User: The target is an EthD domain-containing protein: MPIRSVTLGLALCTISQAYAAPPVSTQNAPAAGPVTVEYYYRVRWGAMDEFLRLYRKNHEPILREMKKAGWITRIEERQPFTHMAGGQRWDIRVTIVYRDAESAVGAGGRYDEAALAVTQRLYPDGTALALEEAKRFSLIEEHWDVVVKPVSAD

The starting nanobody, numbered sequentially like the target, is: EVQLVESGGGVVQPGGSLRLSCAASGFTSSYDYEYWYRQAAGIERELIASIGNDGSAAYVDSVKGRFTISRDNSENTMYLQMNSLRAEDTGLYYCAKFQATTLKEFIAGGGDRFVWGQGTLVTVSS

Structure prediction before any mutation:
């Protein structure tokens, strides 16, 4: 699929029936099972309340709907209880378990189609959403993610 | 590679107008949004406006009704028309593009990055 599928994406926005996660399938041997990603945010000092307000207003509802539809199986949000110092400080960590690797890291697939449909349903004024999300991003000093796995026992 | 170059800054009296341009080179996903930011001396960079692929625009309250964001897709250029300028509009104006290669990157927020221009200076003084 070309990366310029905006026209296709816009057309798919009017065809909402495709956004539910398919049943677990053996067809086309998808990637291994669930994939866990930890997302870390370091937020500008003094901006955490506004960051969380915007996150819960404009981002978390999308994630919750993707969980209801089966694309995400678990969402966990953590903050340090005490202050962290130094270059490794993070202020919020969001852990998301995706059903499969395509959902976690794939491009232009069924997860993306479903997420677009959810987003447009929840936020019909996409440019207003984009403005507020850009505000939230401006409060971030640094953001990174790590795909994680359990430590293997001997 | 996406590059952004602002132009059109200058000195203007209060009540005056300026039109800023942001020329982009390179092409990314059609899920991208484009933005104008400004930064006054000693203050954090402030978002002021956004524009989507369909030309729809959104503004923060401090510029609503005075500023108009637009784009010309044939020239790959975004504009900010600034009218009724005030002293507090003085600052360095940046265009930015939210670089997402997939809709998931845009919607989920993970891994996404802004691309910034170098800025153009606007001075509103009597």
């Amino acid at each position: 699929m070309p990366i310029r599928s905006v026209t296709l994406g816009l057309a798919l926005c009017t065809i909402s029936q495709a956004y539910a996660a398919p049943p677990v399938s053996t067809q086309n041997a998808p990637a291994a099972g669930p994939v866990t990603v930890e997302y870390y945010y370091r937020v500008r000092w003094g901006a955490m309340d506004e960051f969380l307000r915007l996150y819960r207003k404009n981002h978390e509802p999308i994630l919750r709907e993707m969980k209801k539809a089966g694309w995400i199986t678990r969402i966990e949000e953590r903050q340090p209880f005490t202050h962290m110092a130094g270059g490794q400080r993070w202020d919020i960590r969001v852990t998301i378990v995706y059903r499969d690797a395509e959902s976690a890291v794939g491009a232009g697939g069924r997860y993306d189609e479903a997420a677009l449909a959810v987003t447009q349903r929840l936020y019909p004024d996409g440019t207003a959403l984009a403005l507020e999300e850009a505000k939230r991003f401006s409060l971030i000093e640094e953001h990174w993610d790590v795909v994680v796995k359990p430590v293997s026992a001997d | 590679e996406v590059q952004l170059v602002e132009s059109g800054g200058g000195v203007v009296q209060p009540g005056g107008s300026l039109r800023l341009s942001c020329a982009a080179s390179g092409f990314t996903s059609s899920y991208d949004y484009e933005y104008w930011y400004r930064q006054a001396a000693g203050i954090e960079r402030e978002l002021i406006a956004s524009i989507g692929n369909d030309g729809s625009a959104a503004y923060v309250d401090s510029v609503k009704g005075r500023f108009t964001i637009s784009r010309d897709n044939s020239e790959n250029t975004m504009y900010l028309q600034m009218n009724s300028l005030r002293a507090e509009d003085t600052g360095l104006y940046y265009c930015a593009k939210f670089q997402a290669t997939t809709l998931k990157e845009f919607i989920a927020g993970g891994g996404d990055r802004f691309v910034w221009g170098q800025g153009t200076l606007v001075t509103v003084s009597s």

Advisor: Every structure and change in binding described here is computed rather than measured.

User: Binder Gly111, in CDR3, only grazes target His143. Evaluate Gly111 to Pro: is the predicted binder better, worse or equivalent?

Advisor: Far better, and it becomes the parent sequence. Proline lightly touches target Phe137 and Ile140, and binder Ser56 gains a backbone hydrogen bond to target Thr127. These modest contacts suggest that proline helps mainly by stiffening the loop.

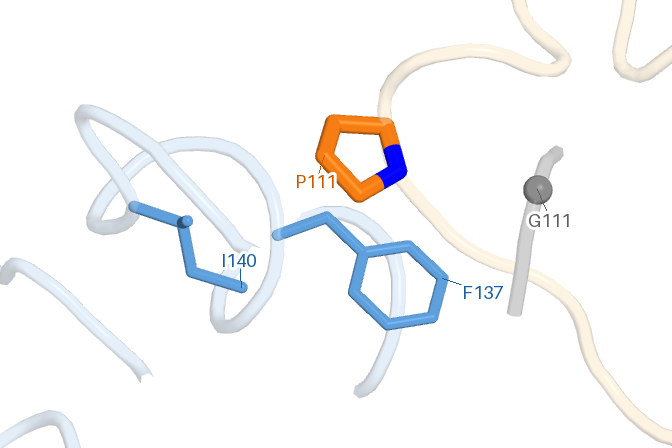
Gly111 to Pro, with the old residue gray, the new one orange, and target Phe137 and Ile140 blue. Here and below, any dashes link polar atoms that lie close in one sampled model; the description keeps to bonds found in a majority of the models.

User: Binder Tyr35, in CDR1, rests against target Ala134. Is the Tyr35 to Asn variant expected to bind worse?

Advisor: Yes, far worse. No reliable pose emerges. Small, polar asparagine probably cannot replace the broad ring lying against the target helix.

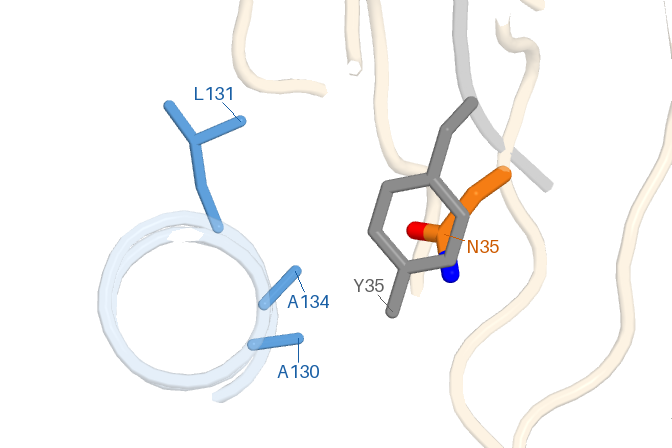
Tyr35 to Asn, with target Ala130, Leu131 and Ala134.

User: Binder Asp32 in CDR1 brushes target Ser5, and binder Tyr59 in CDR2 brushes target Leu131. Is predicted binding worse or better with Asp32 to Tyr plus Tyr59 to Leu?

Advisor: Much worse. Tyr32 finds no lasting contact, and Leu59 stays marginal. The binder shifts, and its Ala108 backbone gains a hydrogen bond to target His143. The contacts do not explain the loss, and neither mutation can be singled out.

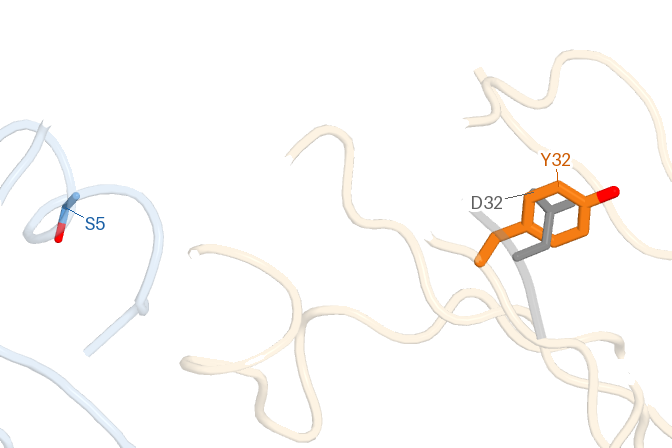
Asp32 to Tyr, with target Ser5.

User: Binder Ser50, in CDR2, hydrogen-bonds to the target's Thr127 backbone and touches its Leu131, while binder Tyr35 meets target Ala134. Does Tyr35 to Val plus Ser50 to Tyr give stronger predicted binding than the parent sequence?

Advisor: No, predicted binding weakens sharply, with no dependable pose. Removing one ring may leave a gap, while adding another may crowd a site suited to serine.

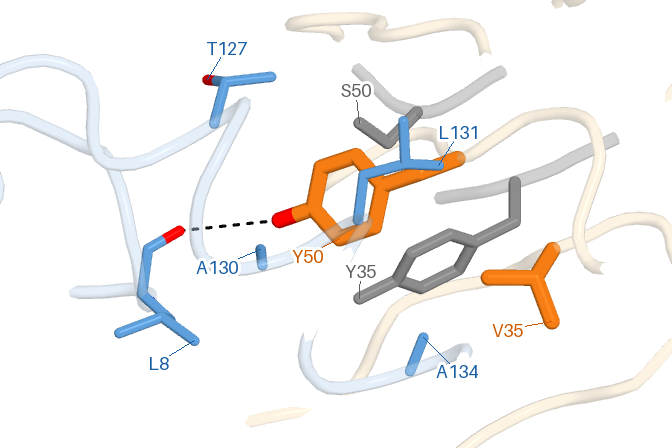
Tyr35 to Val and Ser50 to Tyr, with target Thr127, Ala130, Leu131 and Ala134.

User: Binder Tyr33, in CDR1, lies across target Gly126, Thr127 and Ala130. How does Tyr33 to Thr fare in the predictions: better, worse or equivalent?

Advisor: Far worse. The binder cannot be placed with confidence. Those small target residues likely offer a flat surface that a ring covers and threonine cannot span.

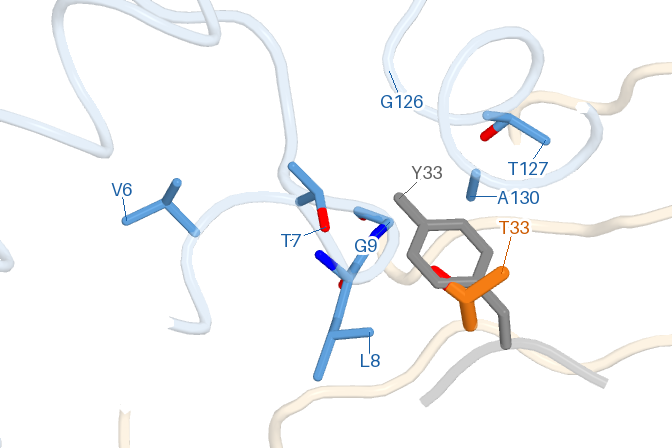
Tyr33 to Thr, with target Gly126, Thr127 and Ala130.

User: Binder Gly110, in CDR3, skims target Phe137. Is Gly110 to Phe predicted to bind worse?

Advisor: Yes, worse. The ring settles against target His143, and binder Lys104 picks up target Tyr111. Added contacts do not account for a loss, so the loop may need glycine's flexibility or small size here.

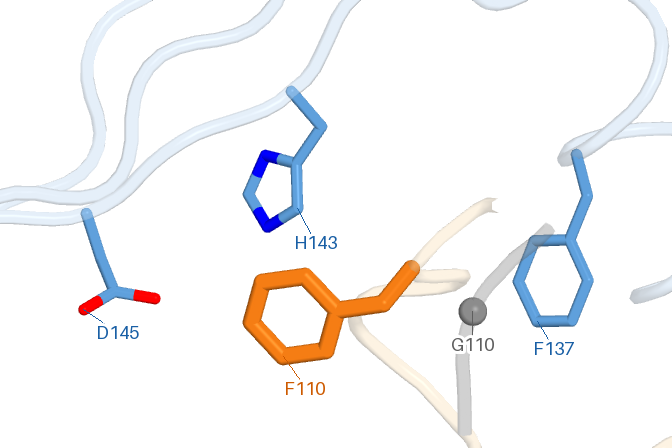
Gly110 to Phe, with target Phe137, His143 and Asp145.

User: Binder Glu34, in CDR1, has no stable target contact, while binder Ser56, in CDR2, hydrogen-bonds to target Thr127 through side chain and backbone. Is modelled binding worse or better with Glu34 to Met plus Ser56 to Asn?

Advisor: Worse. Asn56 keeps the backbone bond and leans on Thr127, but its side chain bonds to target Asp125 instead. Binder Ala58 also loses target Ala128. The redirected bond may be a poor trade, though Met34 could contribute.

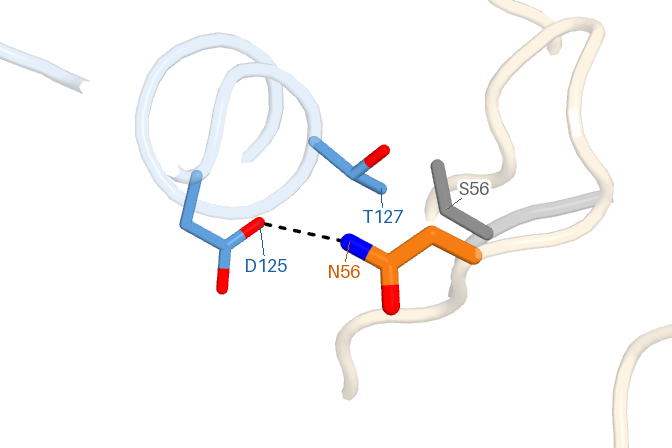
Ser56 to Asn, with target Asp125 and Thr127.

User: Does Ser56 to Asp alone, replacing that same partner of target Thr127, strengthen predicted binding over the parent sequence?

Advisor: No, predicted binding weakens greatly. Asp56 touches Thr127 and keeps the backbone bond, but loses the side-chain bond. The pose moves, bringing binder Lys104 against target Tyr111 and bonding the binder's Ala108 backbone to target His143. Serine's compact, neutral hydroxyl probably suits Thr127 better than a carboxylate does.

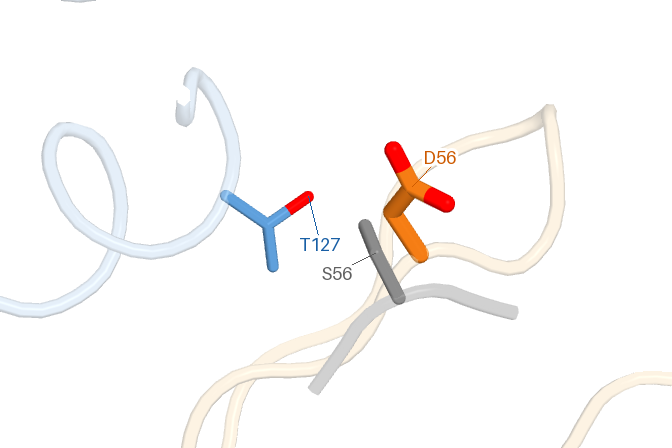
Ser56 to Asp, with target Thr127.

User: In CDR3, binder Leu103 contacts target Asp112 and Leu116, and binder Ile107 just reaches target Ala115. Evaluate Leu103 to Ile plus Ile107 to Leu: better, worse or equivalent?

Advisor: A better predicted binder, and both mutations join the parent sequence. Ile103 keeps those contacts and adds target Ala115 and Thr119, while Leu107 meets target Ile62. Binder Lys104 and Phe106 gain target Tyr111 and Ala130, respectively. Both swaps preserve hydrophobicity, so altered branching probably improves the fit against the helices, though their shares are unclear.

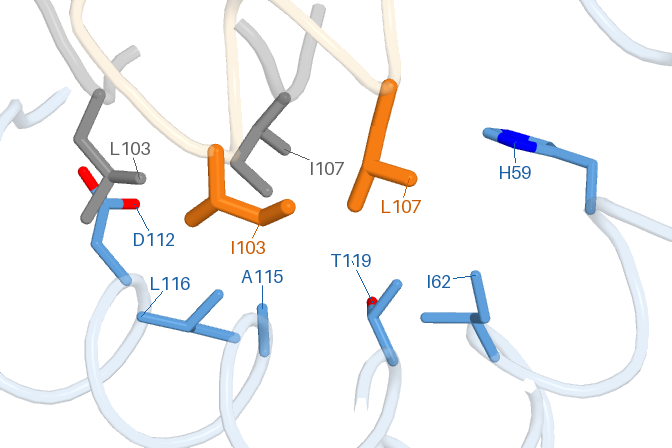
Leu103 to Ile and Ile107 to Leu, with target Ile62, Asp112, Ala115, Leu116 and Thr119.

User: Binder Ala57 in CDR2 and Ala108 in CDR3 make faint contact with target Thr127 and His143, respectively. Is predicted binding worse or better with Ala57 to Tyr plus Ala108 to Phe?

Advisor: Better, and this design becomes the parent sequence. Tyr57 still only grazes Thr127, but Phe108 nestles against target Tyr39, His59 and Ile96. Filling that aromatic and hydrophobic pocket is the likelier explanation, although neither mutation is tested alone.

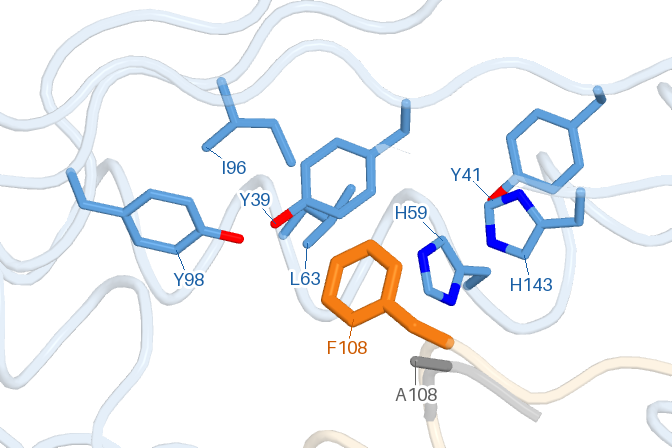
Ala108 to Phe, with target Tyr39, His59, Ile96 and their neighbours.

User: Binder Pro111 now sits against target Ile140, and binder Ser50 still engages target Thr127 and Leu131. Does Ser50 to Arg plus Pro111 to Leu bring stronger computed binding than the parent sequence?

Advisor: No, computed binding falls steeply, and no trustworthy pose remains. Arginine may be too long for serine's site, and leucine gives up proline's backbone restraint. Either could be responsible.

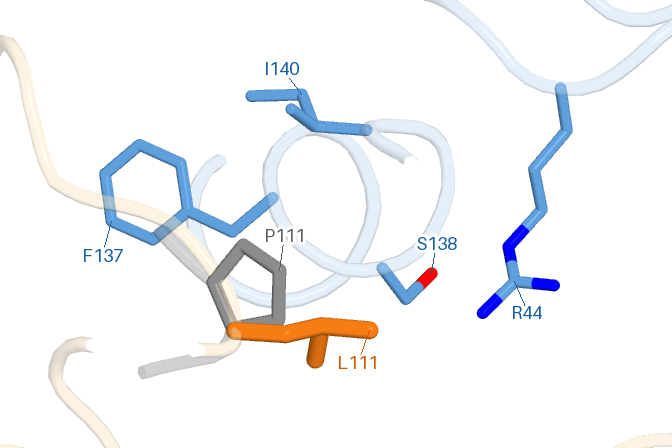
Pro111 to Leu, with target Arg44, Phe137, Ser138 and Ile140.

User: Binder Phe98, in CDR3, presses against target Phe137, and binder Pro111 against target Ile140. Is Phe98 to Tyr plus Pro111 to Ser a better, worse or equivalent predicted binder?

Advisor: A far worse one. Tyr98 retains the Phe137 contact, while Ser111 only brushes Phe137 and Ile140. Losing proline's rigidity and nonpolar surface is a plausible cause, but tyrosine's added hydroxyl may also cost something.

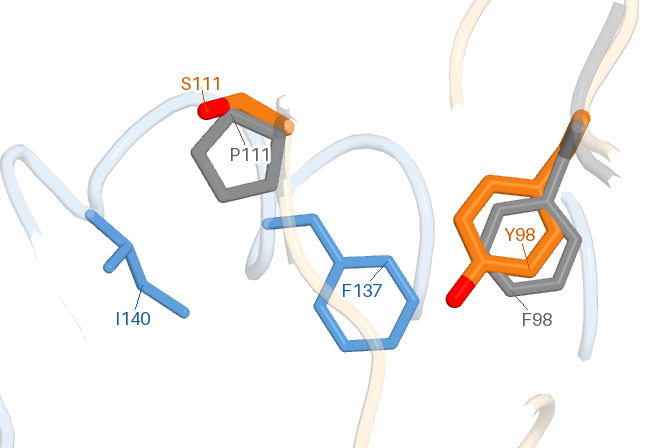
Phe98 to Tyr and Pro111 to Ser, with target Phe137 and Ile140.

User: Binder Ser56 still hydrogen-bonds to target Thr127. Is the Ser56 to Tyr variant expected to bind worse?

Advisor: Yes, much worse. The bond disappears, and the ring hardly meets Thr127. Asparagine, aspartate and tyrosine all lose this side-chain bond, which suggests that the site needs a hydroxyl held close to the backbone.

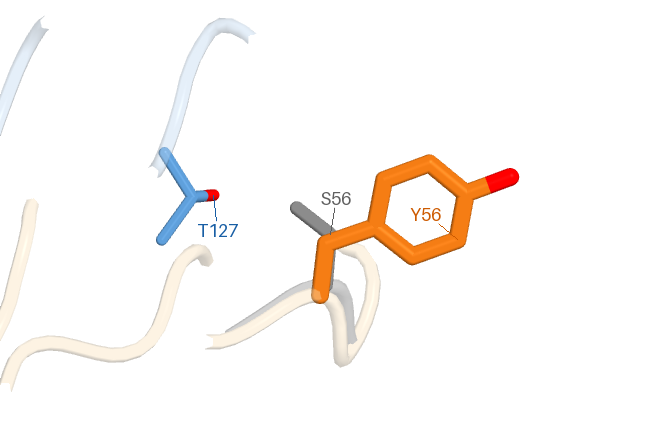
Ser56 to Tyr, with target Thr127.

User: Binder Ala58, in CDR2, tucks against target Thr127, Ala128 and Leu131, and binder Gly110 skims target Phe137. Is modelled binding worse or better with Ala58 to Tyr plus Gly110 to Tyr?

Advisor: Far worse. Tyr58 keeps only Leu131, while Tyr110 contacts target His143 and hydrogen-bonds to target Asp145. CDR3 gains packing elsewhere, but binder Ser50 loses its bond to Thr127, and binder Lys104 loses its bond to the target's Gly106 backbone and its salt bridge to target Asp112. Bulk at either position may push these polar partners apart.

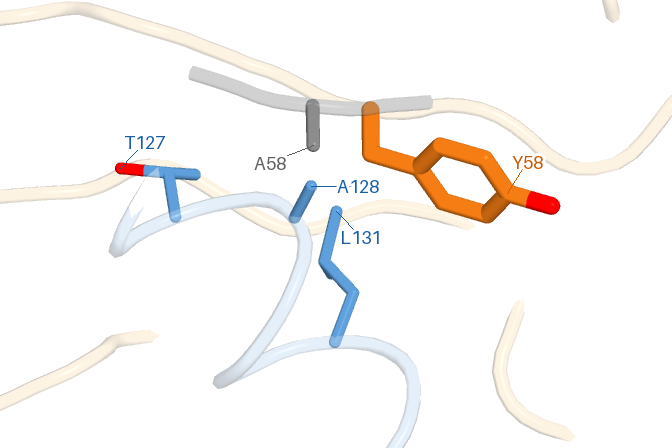
Ala58 to Tyr, with target Thr127, Ala128 and Leu131.

User: In CDR3, binder Phe106 covers target Leu129 and Ala130, and binder Gly109 lightly touches target Phe137, Ile140 and His143. Does Phe106 to Leu plus Gly109 to Val improve predicted binding over the parent sequence?

Advisor: No, predicted binding is far weaker, and the pose is uncertain. Leucine may cover the helix less fully, and branched valine may strain or crowd the loop.

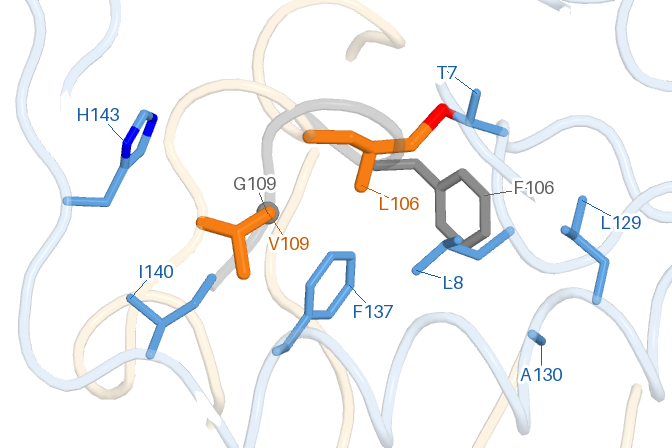
Phe106 to Leu and Gly109 to Val, with target Leu129, Ala130, Phe137, Ile140 and His143.

User: Binder Tyr31, in CDR1, grazes target Leu116, and binder Ile103 lies against target Asp112, Ala115 and Leu116. Evaluate Tyr31 to Phe plus Ile103 to Leu: better, worse or equivalent?

Advisor: A much worse predicted binder. Phe31 remains marginal, and Leu103 keeps Ala115 and Leu116 but loses Asp112. This fits a preference for isoleucine's shape, though the missing Tyr31 hydroxyl could also matter.

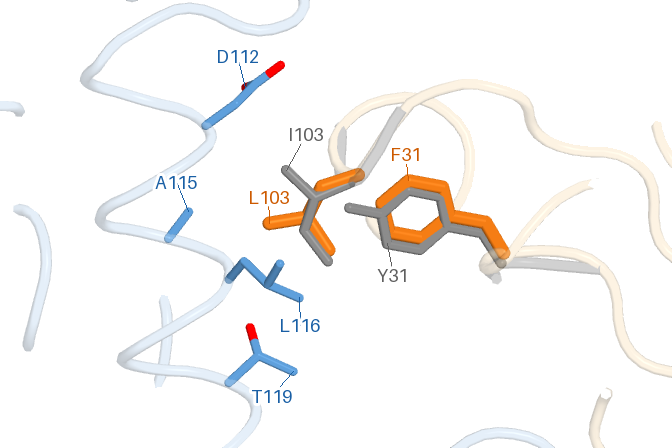
Tyr31 to Phe and Ile103 to Leu, with target Asp112, Ala115, Leu116 and Thr119.

User: Which design ranks highest overall?

Advisor: The one carrying Ala57 to Tyr, Leu103 to Ile, Ile107 to Leu, Ala108 to Phe and Gly111 to Pro. It has a confidently modelled interface and is predicted to bind far better than the start: EVQLVESGGGVVQPGGSLRLSCAASGFTSSYDYEYWYRQAAGIERELIASIGNDGSYAYVDSVKGRFTISRDNSENTMYLQMNSLRAEDTGLYYCAKFQATTIKEFLFGGPDRFVWGQGTLVTVSS

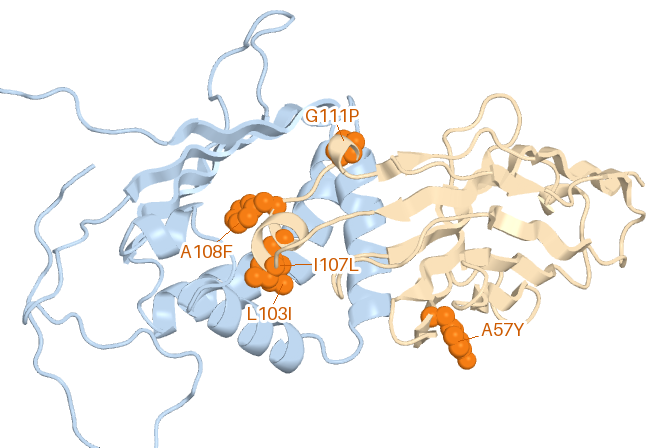
The whole complex, with the target pale blue, the binder pale orange and side chains that differ from the start as orange spheres.

User: What does this target want from a binder?

Advisor: Along the target helix from Gly126 to Phe137, the predictions favor aromatic binder residues, namely Tyr33, Tyr35, Phe98 and Phe106. They also favor small ones in CDR2, where Ala58 fits closely and Ser50 and Ser56 hydrogen-bond to target Thr127.

In CDR3, they favor hydrophobic side chains: Ile103 against target Ala115 and Leu116, Leu107 against target Ile62, Phe108 among target Tyr39, His59 and Ile96, and rigid Pro111 beside target Ile140. Binder Lys104 supplies a positive charge for target Asp112. Support is clearest for binder Tyr33, Tyr35, Ser56, Gly110 and Pro111, whose positions are each varied alone.

The predictions argue against shrinking the binder's Tyr33 or Tyr35, replacing Ser56 or enlarging Gly110. From paired mutations, they also caution against losing Pro111 or adding bulk at Ser50, Ala58 or Gly109.